Engineer: The target is a carboxypeptidase regulatory-like domain-containing protein from Laceyella, with this sequence: MNLTRFSSFFLSLLSISMLVSAGCNNLSGDAPNPQPGQRITVTGTVVDTDGHPIAQVLVMPEPADDKSGPIPEIAVYTDAEGRFSWTVPPGTYDFVFRKPGYALHKERVQAIPGKQAPHLRVQLKPN

The starting design is a 64-residue minibinder: QYPISVRLYRIGRHLFRAIVRYDGRTLEFEFRAESTERDYVERVLRRNLAYFGFKPEDYRIVWQ

The predicted pose of the binder on its target:
């Protein structure tokens, strides 16, 4: 059936809406939720094609499905050693790496409670 | 002395940058605040820091 208890109950037979207020918690508009829930810290390093660290790379997790997120509207950057840290709720994410002069890169990550936190090694290629 | 260093910069009219040093690492992020009053901006920053798991007793905010 659908997802369910939202679907739709109608008082006649199953029609209501329930909406996905949760769906309104999108990445771009919402203030950070004060509820600390269970979250996983994803770390990594970003290097160029010569293996040198790249600082100031914007790192953005994009939920890969509707069961992931929400992600706060915060811009996280790599440090002078090319390292980053992002804390996300459980889910599947495409981590997007953006810096002028480099081709856009995406890395798929599963954030799973109780598992060892992912550590990404990312290489950016020049445009 | 606090184990976590939080430096706060105003980098635009409503745009701020936090540089957080902890455990040999650095977290750098930017955020917006609708009010520029110091107490309001600090509340927004503290909410963001709590999201990343930083406890309020472990840092103080130093404006740059």
């Amino acid at each position: 059936m659908n997802l369910t208890r939202f679907s739709s109950f109608f008082l006649s037979l199953l029609s209501i809406s329930m909406l996905v207020s949760a769906g309104c918690n999108n990445l771009s508009g919402d203030a950070p939720n004060p509820q600390p829930g269970q979250r996983i810290t994803v770390t990594g390093t970003v290097v160029d094609t010569d293996g040198h660290p790249i600082a100031q790379v914007l790192v953005m997790p994009e939920p890969a499905d509707d069961k992931s997120g929400p992600i706060p509207e915060i811009a996280v950057y790599t440090d002078a050693e090319g390292r980053f840290s992002w804390t996300v709720p459980p889910g599947t994410y495409d981590f997007v790496f953006r810096k002028p002069g480099y081709a856009l890169h995406k890395e798929r990550v599963q954030a799973i409670p109780g598992k060892q936190a992912p550590h990404l090694r990312v290489q950016l290629k020049p445009n | 002395q606090y184990p976590i260093s939080v430096r706060l910069y105003r980098i635009g009219r409503h745009l701020f940058r936090a540089i957080v040093r902890y455990d040999g690492r650095t977290l750098e992020f930017e955020f917006r605040a609708e009010s520029t009053e110091r107490d309001y901006v600090e509340r927004v920053l503290r909410r963001n820091l709590a999201y990343f798991g930083f406890k309020p007793e472990d840092y103080r905010i130093v404006w740059q």

How does it sit on the target?

Analyst: All structures and outcomes here are computed predictions, not measurements. The binder's third strand pairs with a target strand, with backbone hydrogen bonds from binder Glu28 to target Tyr77 and from binder Glu30 to target Ala75. Between them, binder Phe29 rests on target Ile74 and Val76. The binder's helix adds Asn48, Tyr51 and Phe52, which together cover target Arg39, Pro72, Ile74, Trp86 and Thr87. This design is the reference until a mutant improves on it.

Engineer: What does changing the binder's glutamate 30 to tyrosine do to the interaction?

Analyst: It is predicted to loosen it greatly. Besides pairing through its backbone, Glu30 lies against target Tyr77 and hydrogen bonds to it. The mutant has no reliable placement, so I can only infer that a bulky ring fits this spot poorly.

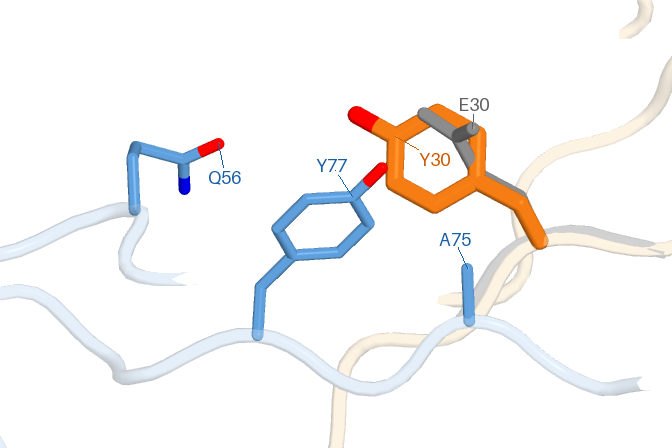
Glutamate 30 to tyrosine, overlaid on the earlier pose, with the old side chain gray, the new one orange, and target Gln56, Ala75 and Tyr77 blue. In every panel, a dashed line is a polar contact in that particular model; some don't hold up in repeat predictions, and the text doesn't count them.

Engineer: What is the expected affinity change for asparagine 48 to serine?

Analyst: None to speak of. Asn48 leans from the helix onto target Ile74, while the shorter serine only grazes it and the binder shifts. That contact appears to contribute little, and the reference stays.

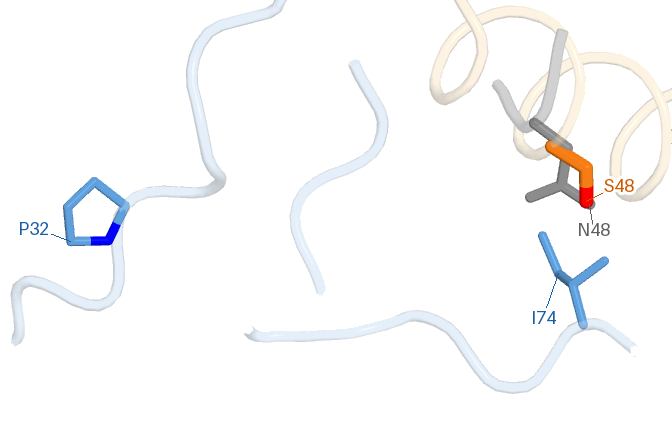
Asparagine 48 to serine, with target Pro32 and Ile74.

Engineer: Would I regret ordering arginine 47 to isoleucine?

Analyst: Probably; predicted binding gets worse. Arg47, on the helix, only brushes target Ala31 and Pro32, and the mutant cannot be placed with confidence. Such faint contacts do not explain the loss.

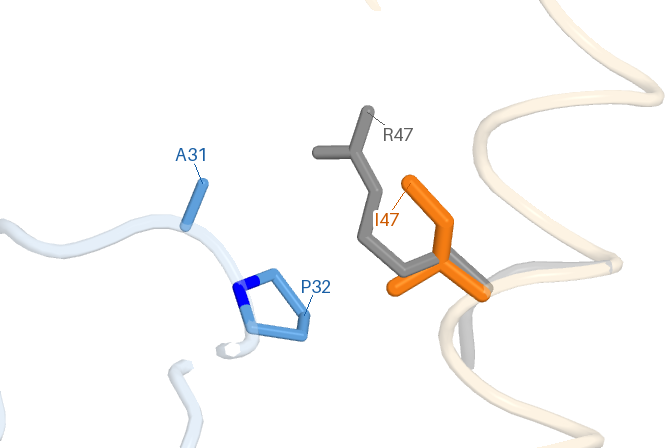
Arginine 47 to isoleucine, overlaid on the earlier pose beside target Ala31 and Pro32.

Engineer: Does arginine 47 to leucine reduce binding?

Analyst: Yes, it is predicted to, and the pose is again uncertain. Leucine suits a helix better than isoleucine does, so helix preference alone is an unlikely cause. Both remove a charged side chain, which may be what matters.

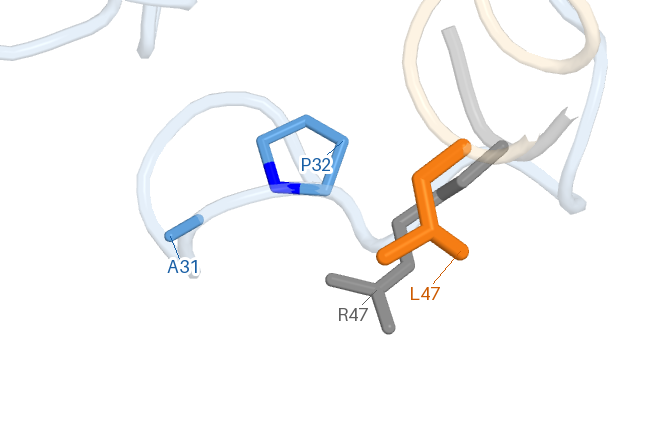
Arginine 47 to leucine, with target Ala31 and Pro32.

Engineer: Is it correct to say that leucine 27 to serine outperforms the reference?

Analyst: No, it is predicted to underperform badly. Leu27 sits on the pairing strand but has only glancing contact with target Val76 and Ser85. With serine, no dependable pose emerges. Perhaps leucine supports the binder's own fold, though the target contacts cannot establish that.

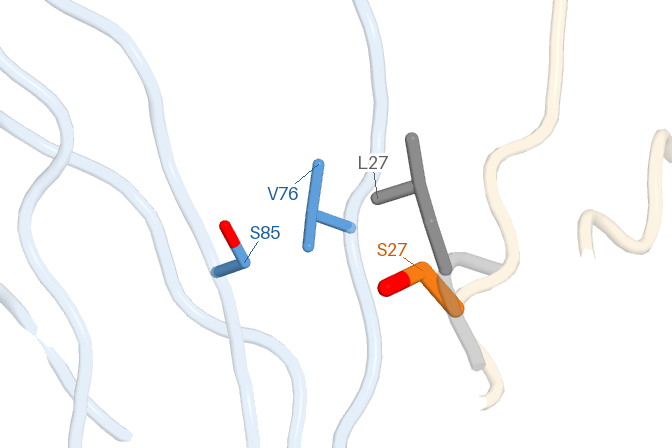
Leucine 27 to serine, overlaid on the earlier pose beside target Val76 and Ser85.

Engineer: Tell me what tyrosine 51 to asparagine does to the interaction.

Analyst: It loosens the modelled interaction. Tyr51 nestles against target Arg39, Pro72 and Thr87, hydrogen bonding to the Thr87 backbone and, through its own backbone, to Arg39. The mutant's placement is uncertain, but a small amide probably cannot cover the surface that the ring does.

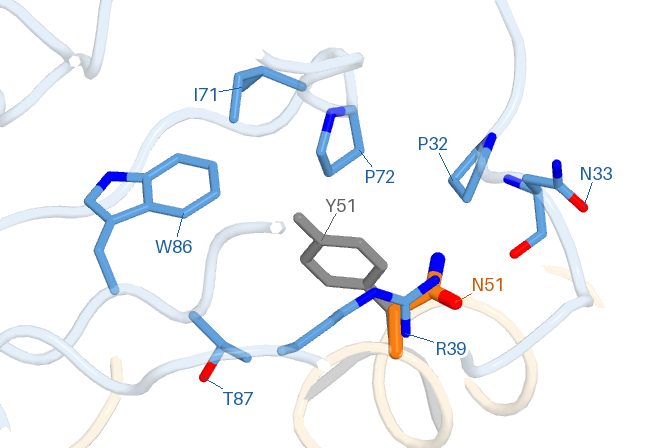
Tyrosine 51 to asparagine, overlaid on the earlier pose near target Arg39, Pro72, Trp86 and Thr87.

Engineer: How is affinity expected to change with tyrosine 22 to histidine?

Analyst: Hardly at all. This position is on the binder's second strand, and neither ring keeps a consistent contact with the target. The binder settles differently without any benefit, so tyrosine stays.

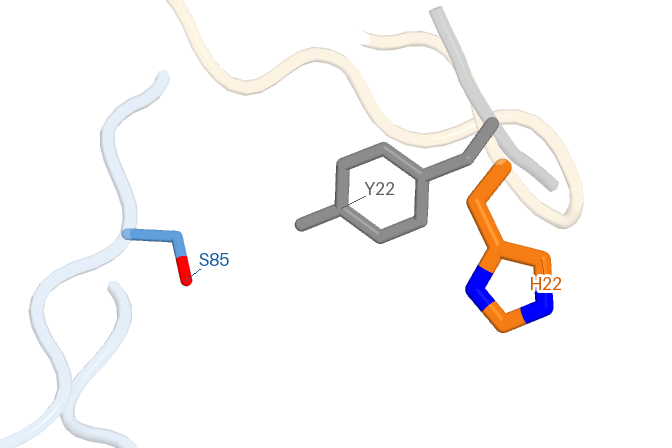
Tyrosine 22 to histidine, with target Ser85.

Engineer: Is threonine 26 to arginine a substitution I'd regret?

Analyst: Probably; computed binding weakens. Thr26, on the pairing strand, just reaches target Asp79. An arginine might seem a natural partner for that acid, but the mutant has no trustworthy pose to support a salt bridge. Losing threonine's preference for strands is one possible cause.

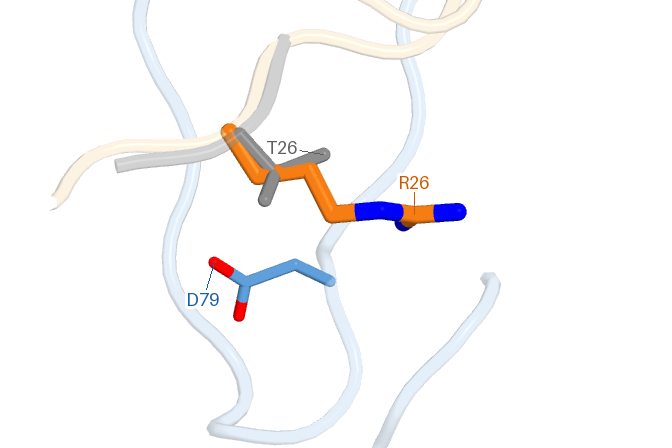
Threonine 26 to arginine, overlaid on the earlier pose beside target Asp79.

Engineer: Does glutamate 28 to isoleucine weaken binding?

Analyst: No, it greatly increases predicted binding, and this mutant becomes the reference. The backbone hydrogen bond to target Tyr77 survives. Glutamate's hydrogen bond to target Gln56 goes, and isoleucine instead presses against target Tyr77 and Asp79. The binder shifts, and its Asn48 loses its packing on target Ile74. Isoleucine favors strands and offers a nonpolar surface to the tyrosine ring, which plausibly outweighs those losses.

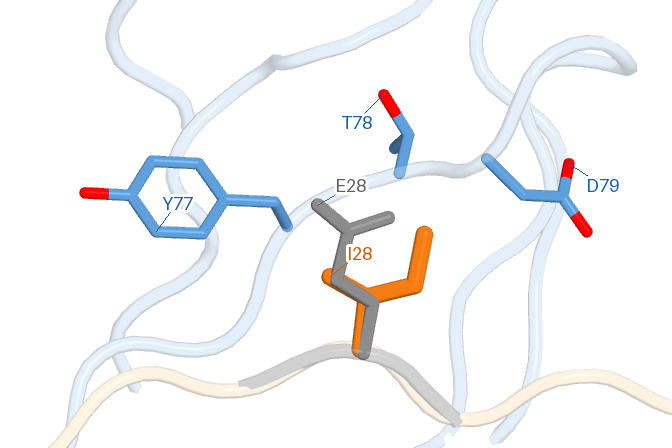
Glutamate 28 to isoleucine, with the old binder overlaid on the new pose beside target Tyr77, Thr78 and Asp79.

Engineer: With Ile28 in place, does arginine 47 to tyrosine outperform the reference?

Analyst: No, it is predicted to underperform. The pose moves, but neither residue holds a steady target contact, so the contacts leave the cause open. An aromatic replacement, like the aliphatic ones, does worse than arginine.

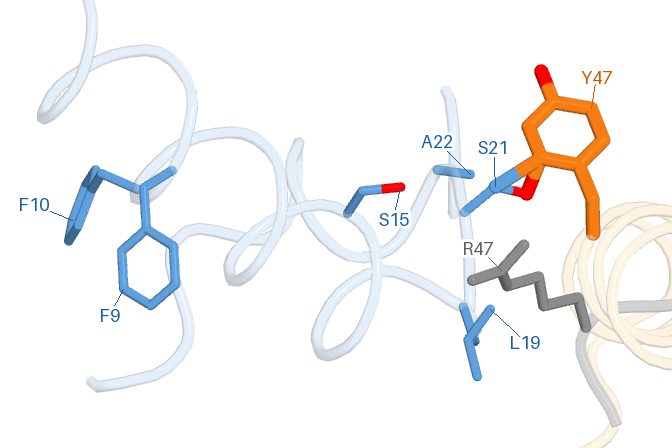
Arginine 47 to tyrosine, with target residues including Phe9, Phe10 and Leu19.

Engineer: What does tyrosine 40 to phenylalanine do to the interaction?

Analyst: Nothing notable; the predicted interaction holds. Neither ring at this helix position engages the target consistently. Elsewhere, binder Thr26 gains packing against target Asp79, while binder Phe29 loses it against target Ile74. The substitution is not kept.

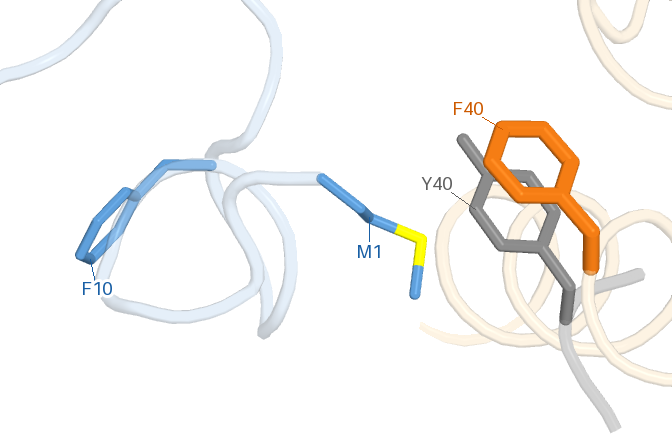
Tyrosine 40 to phenylalanine, with target Met1 and Phe10.

Engineer: What affinity change should I expect from arginine 25 to glycine?

Analyst: Essentially none is predicted. Arg25, on the third strand, merely skims target Thr43. Glycine gives that up and the binder repositions, suggesting that the contact is dispensable. The reference is unchanged.

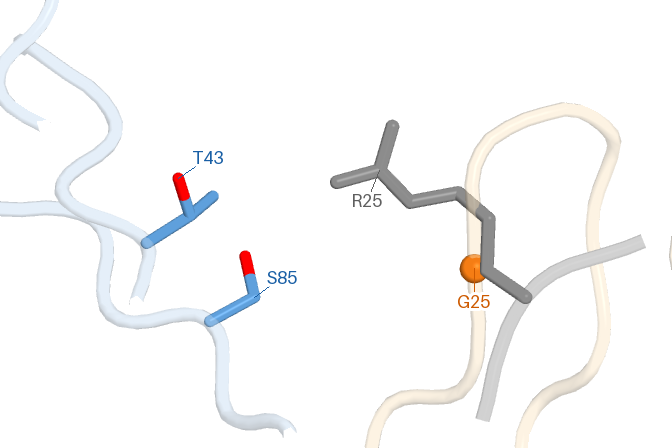
Arginine 25 to glycine, with target Thr43 and Ser85.

Engineer: Would I be sorry to have ordered glutamate 34 to arginine?

Analyst: Not really; predicted binding is about the same. Glu34, in a binder loop, has no lasting target contact, whereas arginine lies against target Asp30 with a salt bridge and a backbone hydrogen bond. In the shifted pose, binder Tyr40 also touches and hydrogen bonds to Asp30, and binder Thr26 meets target Asp79. These additions bring no net gain, perhaps because polar contacts on a loop compete with water. Glu34 stays.

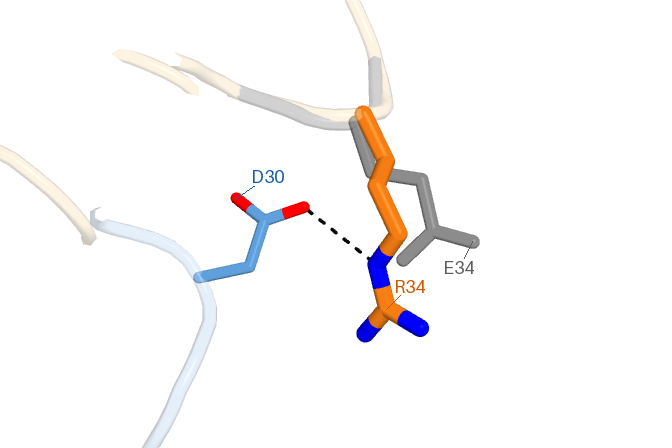
Glutamate 34 to arginine, with the old binder overlaid on the new pose beside target Asp30.

Engineer: Does tyrosine 51 to tryptophan reduce binding?

Analyst: No, predicted binding increases, and this becomes the reference. Tryptophan keeps the packing against target Arg39, Pro72 and Thr87 and the hydrogen bond to the Thr87 backbone, and it also reaches target Pro89. The backbone hydrogen bond to Arg39 is lost, while binder Thr26 settles against target Asp79. Prolines stack well on aromatic rings, so the broader ring probably suits this patch better.

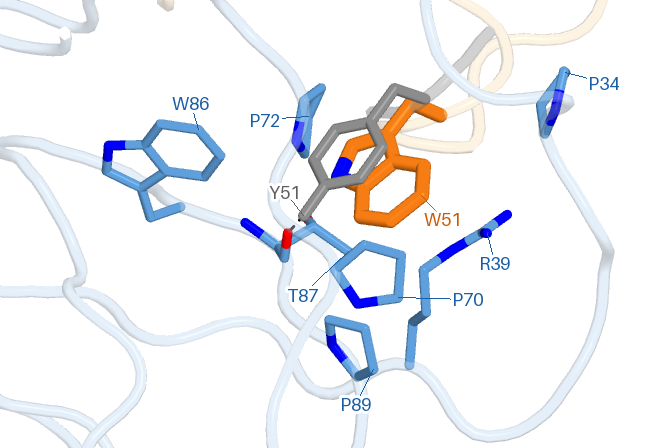
Tyrosine 51 to tryptophan, with target residues including Arg39, Pro72, Thr87 and Pro89.

Engineer: Is it fair to say that tryptophan 51 to asparagine beats this reference?

Analyst: No, it is predicted to fall far short. The binder shifts, and asparagine makes only a backbone hydrogen bond to target Arg39. All the ring's packing disappears, along with the bond to target Thr87. Asparagine loses to both tyrosine and tryptophan, which points to a need for aromatic surface here.

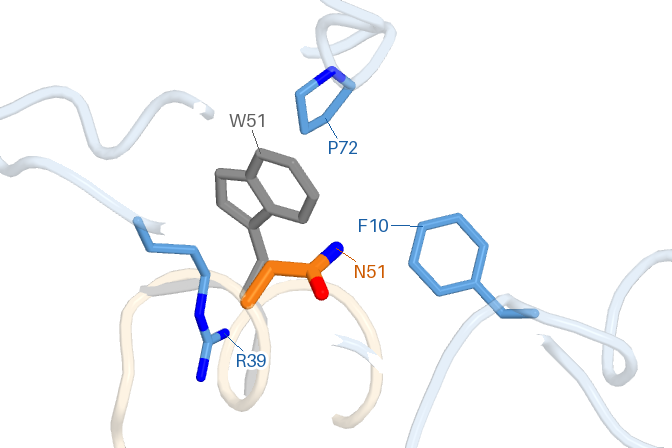
Tryptophan 51 to asparagine, with the old binder overlaid on the new pose near target Phe10, Arg39 and Pro72.

Engineer: How does aspartate 23 to glycine affect the interaction?

Analyst: The modelled interaction holds. Neither residue in this binder loop has a stable target contact. The pose changes and binder Ile28 loses its packing against target Tyr77, so that contact alone may not explain isoleucine's advantage. Asp23 is retained.

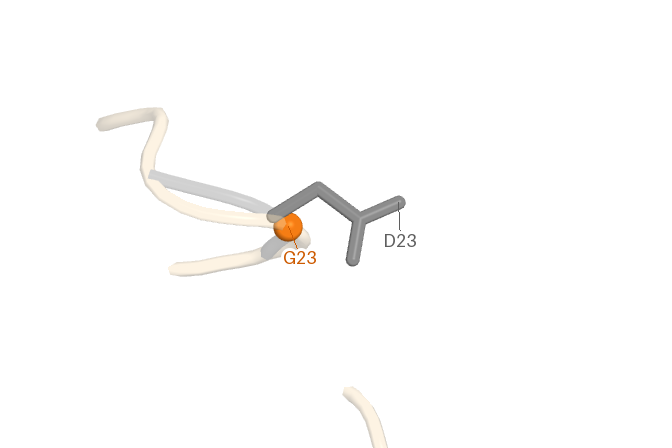
Aspartate 23 to glycine, with no target residue near enough to be drawn.

Engineer: What is the expected affinity change for phenylalanine 52 to asparagine?

Analyst: None of note. Phe52 lies against target Ile74, Trp86 and Thr87, and asparagine trades that for a hydrogen bond to Thr87. Other helix contacts appear: binder Arg47 against target Ala31, binder Trp51 against target Pro32, and a hydrogen bond from binder Asn48 to the backbone of target Gly29. These may compensate for the missing ring. The reference keeps Phe52.

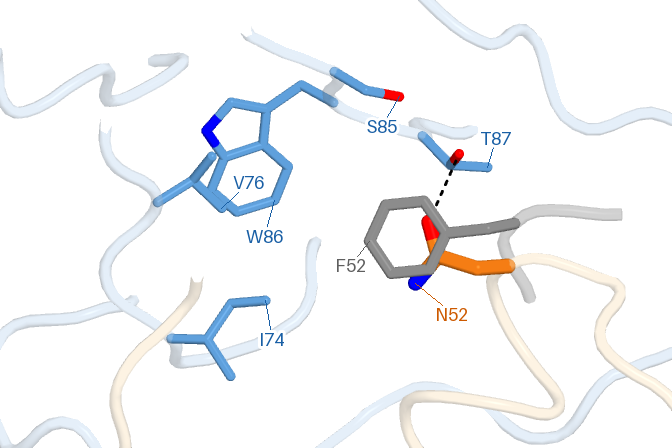
Phenylalanine 52 to asparagine, with target Ile74, Val76, Ser85, Trp86 and Thr87.

Engineer: Binding-wise, would I regret isoleucine 28 to glutamine?

Analyst: Probably; predicted binding gets much worse. The backbone hydrogen bond with target Tyr77 remains, but the packing against target Tyr77 and Asp79 goes and the binder moves. Neutral glutamine and charged glutamate both trail isoleucine by a long way, which suggests that its benefit comes from a branched, nonpolar side chain more than from removing a charge.

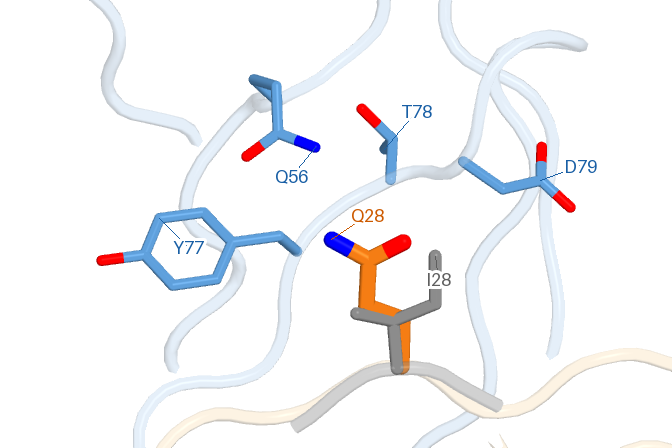
Isoleucine 28 to glutamine, with target Gln56, Tyr77, Thr78 and Asp79.

Engineer: Does phenylalanine 52 to tryptophan reduce binding?

Analyst: Yes, the predicted reduction is large. Tryptophan still touches target Ile74 and Thr87, exchanges target Trp86 for Val76, and hydrogen bonds to the backbone of target Ser85, but the pose shifts. Since the smaller asparagine is tolerated, the likeliest reading is that the larger ring pushes the binder into a poorer fit.

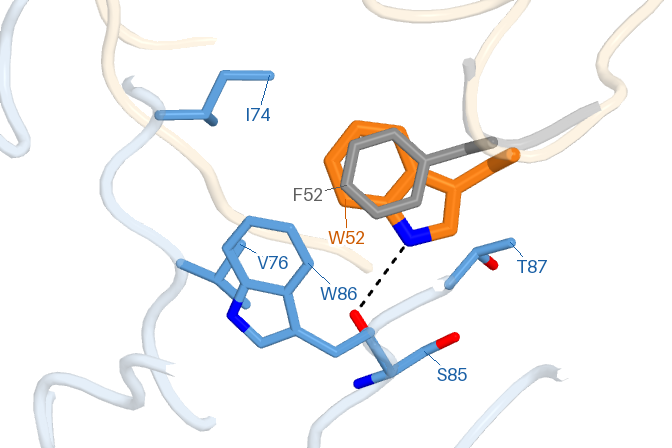
Phenylalanine 52 to tryptophan, with target Ile74, Val76, Ser85, Trp86 and Thr87.

Engineer: Which design comes out best overall?

Analyst: The one carrying glutamate 28 to isoleucine and tyrosine 51 to tryptophan. It is predicted to bind far better than the start, and its interface is modelled with confidence. Its sequence is: QYPISVRLYRIGRHLFRAIVRYDGRTLIFEFRAESTERDYVERVLRRNLAWFGFKPEDYRIVWQ

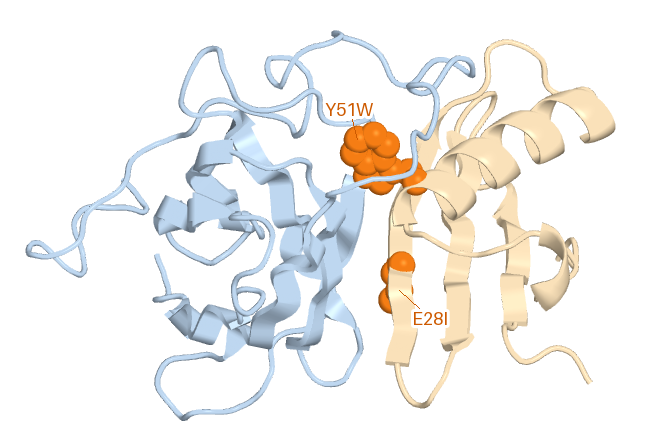
The whole final complex, with the target pale blue, the binder pale orange, and the side chains that differ from the start as orange spheres.

Engineer: So what does this target want from a binder?

Analyst: The predictions favor a binder strand paired with target Ala75 and Tyr77. Along it, they favor a branched, nonpolar isoleucine at 28, against target Tyr77 and Asp79, and glutamate at 30, hydrogen bonding to Tyr77. Binder Phe29 covers target Ile74 and Val76, though no mutant tests it. On the helix, they favor a broad aromatic at 51, with tryptophan the best of those tried, spanning target Arg39, Pro72, Thr87 and Pro89. Binder position 52 accepts phenylalanine or asparagine.

They argue against glutamate or glutamine at binder position 28, tyrosine at 30, asparagine at 51 and tryptophan at 52. They also favor keeping binder Thr26, Leu27 and Arg47, where every replacement tried does worse despite little direct contact to lose. Added polar contacts with target Asp30 bring no predicted gain.